The target was the MerR-type helix-turn-helix domain of SkgA, a transcriptional regulator from Caulobacter vibrioides.

Target sequence: VYTVKQMARLSGVSVRALHHYDAIGLLKPRAVGANGYRYYDRQDLLRLQQILFHRALETPLKDIQAALDQ

The binder was a 123-residue nanobody, which started as: EVQLLESGGGEVQPGGSLRLSCAASGFTVGTSIMSWYRQAPGKQREWVSTIDTSGKTTYAESVKGRFTISRDNAKNTLYLQMSSLRAEDTAVYYCATMKRSLIGGTIPNTGYWGQGTLVTVKP

Predicted starting complex, target first:
Amino acid sequence: VYTVKQMARLSGVSVRALHHYDAIGLLKPRAVGANGYRYYDRQDLLRLQQILFHRALETPLKDIQAALDQ
Amino acid sequence: EVQLLESGGGEVQPGGSLRLSCAASGFTVGTSIMSWYRQAPGKQREWVSTIDTSGKTTYAESVKGRFTISRDNAKNTLYLQMSSLRAEDTAVYYCATMKRSLIGGTIPNTGYWGQGTLVTVKP
């Protein structure tokens, strides 16, 4: 289980990017605590790695979503 | 230095098959996320398939069930087996990757691409 700060540290993205991915539905946290803190698991980290790979290759958002929803 | 070299393209009849290869150097295919993309004349480049570091494969809906991505770690080579080819599959096919780890590093806005190999499905 990772907090948003741990996810950012492990992946090299900002906390703001993770919030953006949540807002657009590309990467939803596994759970949101009563305090509003977002929590992620190992599968969420793997999904983030795929998102970042596709972004580095300038893959359109539609195609990223299709790849990740499999 | 990362280098990617696609081969195996050519002309094929509808319903035919081809296997594309992507010989890699400067990094290890078996521990990298690898993808195939294609670009038809006058169209934007589109994603075709990805194989991740665990070996999980994903496909664009337009090729699912017809194309298979795979790798041979001993040859450091990525493959795309294409079957049931259609006219709309005509495109230049590219393999692509990133060299740096996505964990713990800054993600660059660029990746590495091969020069492409042309696949033509004749009418």
């Amino acid at each position: 289980v990772y907090t948003v700060k741990q996810m950012a540290r492990l992946s090299g993205v900002s906390v703001r990017a993770l919030h953006h991915y949540d807002a657009i539905g590309l990467l939803k946290p596994r759970a949101v605590g009563a305090n509003g803190y977002r929590y992620y698991d190992r599968q969420d980290l793997l999904r983030l790695q795929q998102i970042l790979f596709h972004r580095a290759l300038e893959t359109p958002l539609k195609d990223i979503q299709a790849a990740l929803d499999q | 230095e990362v280098q990617l070299l696609e081969s195996g393209g050519g002309e094929v009849q509808p319903g035919g098959s081809l296997r594309l290869s992507c010989a890699a150097s400067g990094f290890t295919v078996g521990t990298s996320i690898m993808s195939w993309y294609r670009q038809a004349p006058g169209k934007q480049r589109e994603w075709v398939s990805t194989i991740d570091t665990s070996g999980k494969t994903t496909y664009a809906e337009s090729v699912k069930g017809r194309f298979t991505i795979s790798r041979d770690n001993a040859k450091n080579t990525l493959y795309l087996q294409m079957s049931s080819l259609r006219a709309e599959d005509t495109a230049v096919y590219y393999c692509a990757t990133m060299k740096r780890s996505l964990i713990g590093g800054t993600i660059p806005n660029t990746g590495y691409w091969g020069q492409g190999t042309l696949v033509t499905v004749k009418p």

The site on the target was mostly helical, taking in R9 to S11, much of Q49 to L57, D63 and A67, along with loop residues G12, E58, T59 and Q70. Numbering runs sequentially along each chain and follows no antibody scheme. All structures and outcomes here were computed, and none came from an assay. Each step made its change in the running best nanobody, initially the starting design.

The first step was G104L, at a CDR3 glycine with no lasting contact with the target. The change seemed to diminish predicted affinity, though with some doubt, and was dropped. Leucine found no steady partner either. Elsewhere, the binder gained contacts with target Q49, Q50 and L52 and lost packing against T59 and D63, so the loop change may have shifted the fit indirectly.

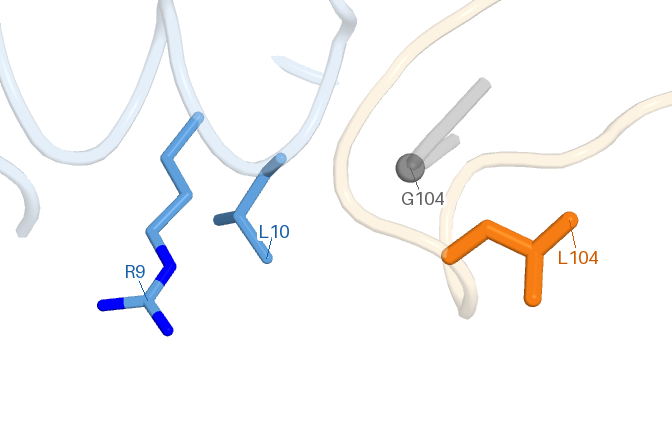
G104L near target R9 and L10, with the old side chain gray, the new one orange and target residues blue. The close-ups each come from a single predicted structure, whose polar contacts are dashed; the text goes by what most predictions agree on, which may be fewer bonds.

Next came M98F, at a CDR3 methionine that lay against target F53 and A56. The variant was predicted to associate less readily than the running best and was set aside. It could not be placed on the target with confidence, leaving no contacts to explain the result.

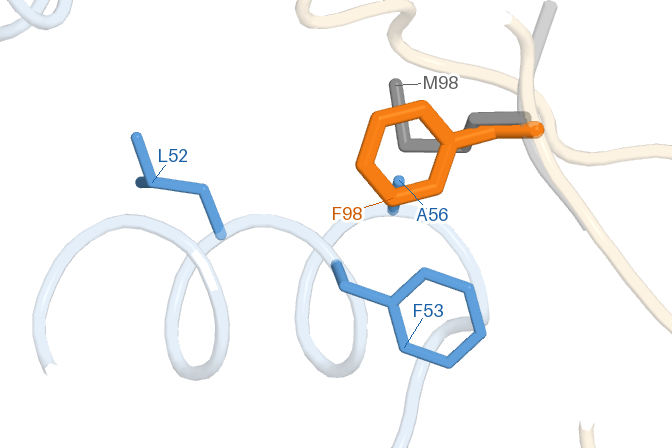
M98F with target L52, F53 and A56.

Step three, I33M, replaced a CDR1 isoleucine that rested on target F53. The prediction was an improvement, and the variant became the running best. Methionine kept F53 and also reached target Q50, although binder Y37 lost its hydrogen bond to target H54. The longer, unbranched side chain probably helped by covering neighboring turns of the helix.

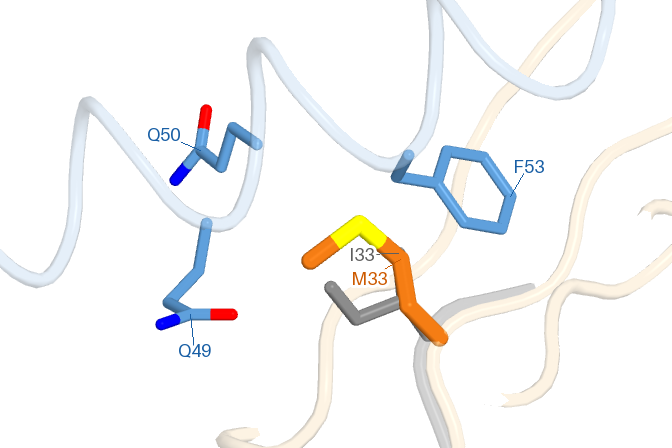
I33M with target Q49, Q50 and F53.

M34V changed the adjacent CDR1 residue, which only grazed target F53. Binding was expected to be on par with the running best, so M34 stayed. Valine grazed F53 in the same way, suggesting that this position contributed little directly to the interface.

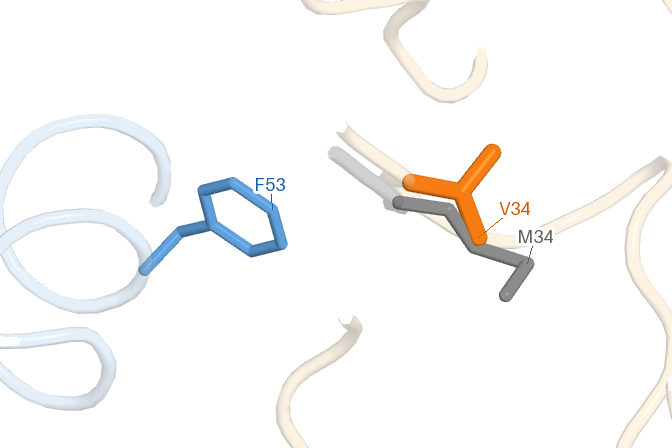
M34V beside target F53.

P108V replaced a CDR3 proline that made no steady contact with the target. Placed in the running best, it appeared favorable to modelled binding and was carried forward with I33M. Valine had no steady partner either, so the contacts did not explain the gain. Removing proline's backbone constraint may have let the loop settle differently.

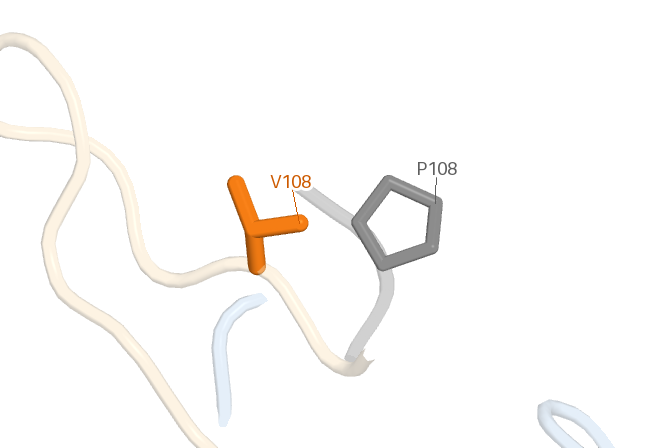
P108V, with the old binder laid onto the new pose and no target residue close enough to draw.

Step six, M33I, restored the original residue where methionine had spanned target Q50 and F53. The reversal lowered predicted affinity, and M33 was retained. Isoleucine touched F53 alone, while binder W47 came away from target T59 and D63, and binder T58 from target A67. This supported the idea that reaching Q50 mattered.

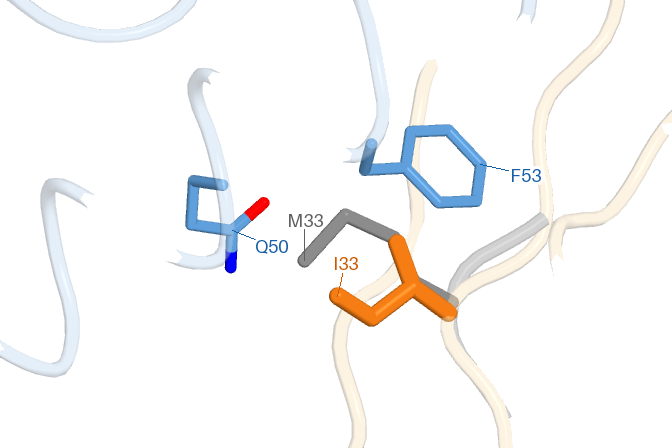
M33I with target Q50 and F53.

G111A added a methyl group to a CDR3 glycine that brushed target A56 and L57. The variant was computed to associate about as readily as the running best and was not adopted. Alanine remained on the fringe of the same residues, apparently adding no useful packing, and binder I107 lost its contact with target G12.

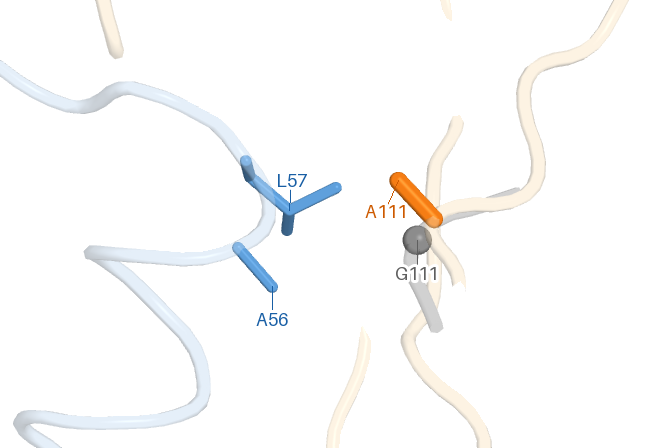
G111A with target A56 and L57.

T97H changed a CDR3 threonine that lay just within reach of target F53 and L57. The predicted result was a large impairment, and T97 stayed. Histidine skimmed only F53. The binder picked up contacts with target L10, L52 and H54, but its W47 lost target T59 and D63, and its T58 lost A67. A bulky ring at the base of CDR3 may have disturbed how the nanobody sat on the site.

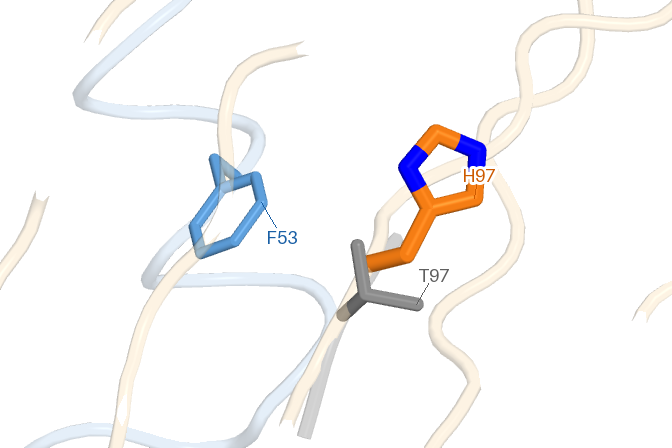
T97H beside target F53.

Step nine was Y112L, at a CDR3 tyrosine in glancing contact with target L57. Expected binding matched that of the running best, which was left unchanged. Leucine was just as peripheral, so the aromatic ring seemed dispensable. Binder I107 gained target S11, while binder W47 lost target T59.

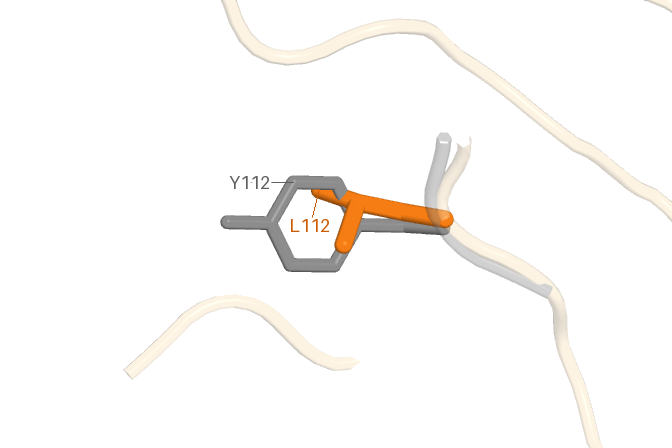
Y112L, with no target residue near enough to be shown.

N109M put a hydrophobic chain in place of a CDR3 asparagine that lightly touched target L52 and A56. It seemed inconsequential for predicted binding and was not kept. Methionine did settle against L52, and binder R45 formed a salt bridge with target E58. These additions were perhaps too exposed to solvent to contribute much.

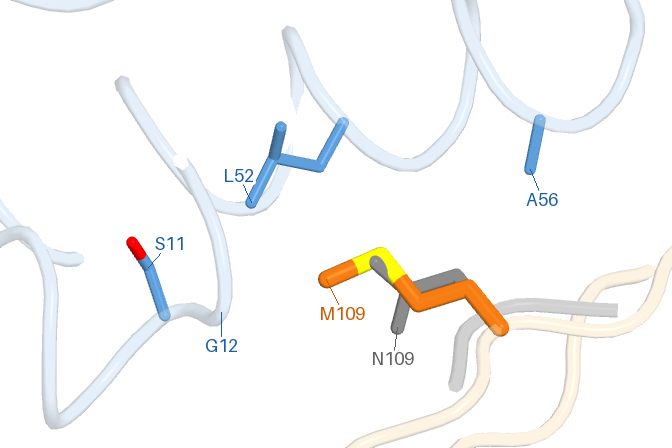
N109M with target S11, G12, L52 and A56.

M98W returned to the CDR3 methionine lying on target F53 and A56. The change left computed affinity about intact, and methionine stayed for the next step. Tryptophan kept those partners and added L52. Binder Y37 and R45 gained polar contacts, while binder T58 lost target A67. Since this larger ring was tolerated, bulk alone was unlikely to explain M98F, although that change had been made in an earlier design.

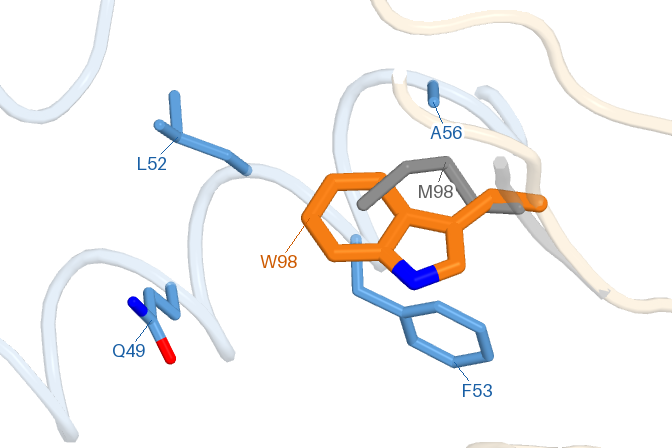
M98W with target Q49, L52, F53 and A56.

R100T shortened a CDR3 arginine that donated a hydrogen bond to the backbone of target L10. The variant was predicted to bind about as readily as the running best and was passed over. Threonine made no lasting contact, while binder I107 gained target S11. Either the hydrogen bond was worth little, as is common where water competes, or the new packing offset its loss.

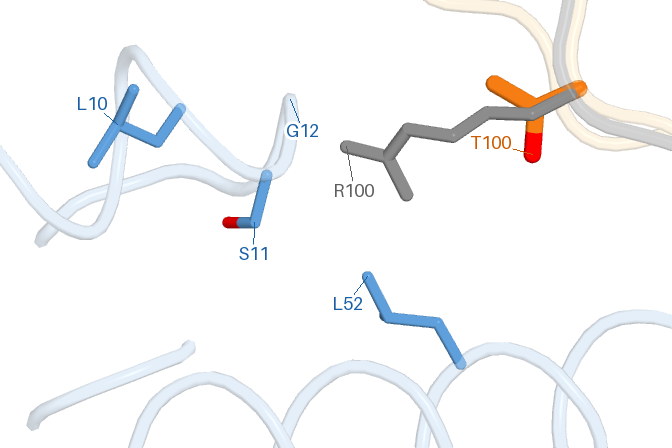
R100T with target L10, S11, G12 and L52.

N109P revisited the CDR3 asparagine at the edge of target L52 and A56. The prediction amounted to a wash, and N109 remained. Proline brushed only A56, and binder W47 and I107 lost target T59 and G12, respectively. With asparagine, methionine and proline faring alike, this position appeared to demand little of its side chain.

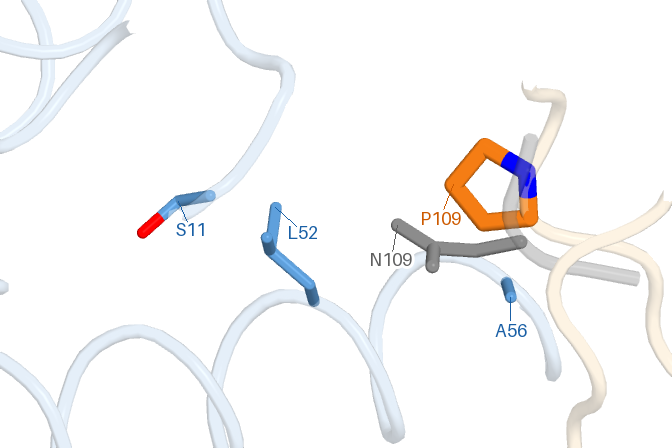
N109P with target S11, L52 and A56.

I107F introduced an aromatic ring where a CDR3 isoleucine leaned on target G12. Modelled binding was comparable to that of the running best, so the change was not taken up. Phenylalanine covered G12 too. Binder R45 gained polar contacts with target E58 and the L57 backbone, and binder W47 lost target T59. Glycine exposes mainly backbone, which either hydrophobic side chain could presumably cover.

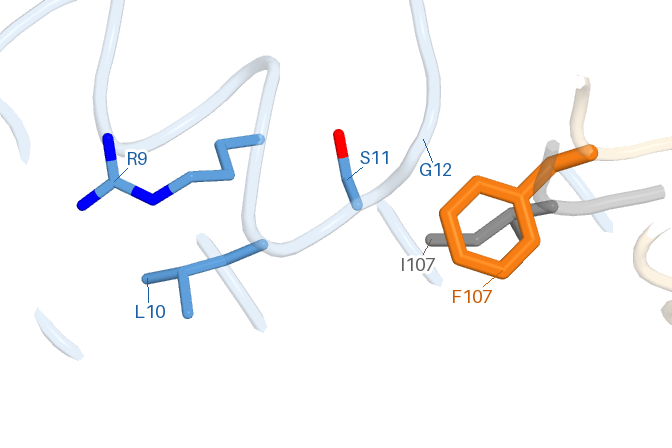
I107F with target R9, L10, S11 and G12.

M33S put a small polar residue in place of the CDR1 methionine that spanned target Q50 and F53. It seemed to make little difference to predicted binding, and M33 stayed. Serine still met F53 and formed a hydrogen bond to Q50. Length was therefore probably not the requirement: methionine and serine each engaged Q50, by different chemistry, whereas isoleucine did not.

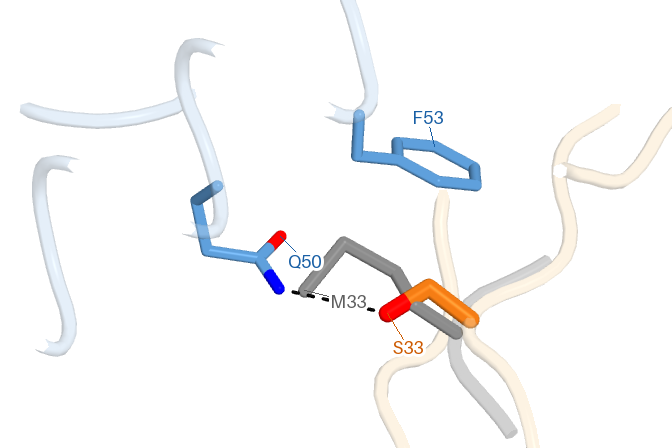
M33S with target Q50 and F53.

M98V+R100Q changed both the CDR3 methionine on target F53 and A56 and the arginine bonded to the backbone of target L10. The pair slightly enhanced predicted affinity and was kept. Valine held F53 and A56 and added L57, while glutamine gave up the hydrogen bond and only skimmed target S11 and Q49. Binder W47 lost target T59. A compact hydrophobic side chain may have suited this nonpolar patch, but neither change was tried alone, so neither could take the credit.

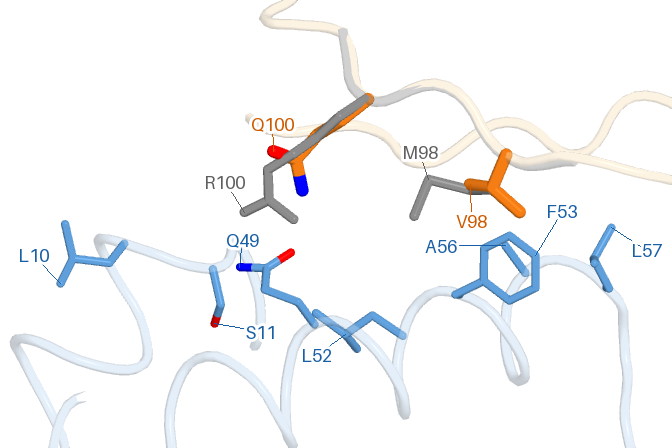
M98V+R100Q with target L10, S11, Q49, L52, F53, A56 and L57.

The best design overall carried I33M+M98V+R100Q+P108V. It was predicted to bind far better than the start, with moderate confidence in the modelled interface.

Final sequence: EVQLLESGGGEVQPGGSLRLSCAASGFTVGTSMMSWYRQAPGKQREWVSTIDTSGKTTYAESVKGRFTISRDNAKNTLYLQMSSLRAEDTAVYYCATVKQSLIGGTIVNTGYWGQGTLVTVKP

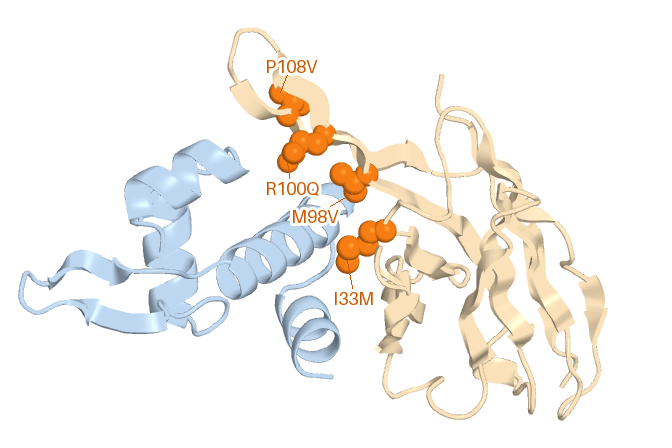
The final complex, with the target pale blue, the binder pale orange and side chains that differ from the start as orange spheres.

The predictions favored a binder that covered the hydrophobic patch formed by target F53, A56 and L57. Binder M33, S35 and V98 met F53, while binder Y37, A96, V98 and W113 surrounded L57. Another aromatic side chain, framework W47, lay against target H54, D63 and A67, and binder Y37 hydrogen bonded to target T59. In CDR2, K56, T58 and Y59 held the target around Q70. These framework and CDR2 residues were never varied, so their roles rested on the modelled structure alone.

Among the binder positions that were varied, the predictions favored a side chain at 33 that engaged target Q50 as well as F53, whether methionine or serine. They also favored valine over proline at 108 and, slightly, valine at 98 paired with glutamine at 100. Positions 34, 107, 109, 111 and 112 tolerated the changes tried without benefiting from them. The choices to avoid, as modelled, were isoleucine at 33, phenylalanine at 98, probably leucine at 104, and above all histidine at 97.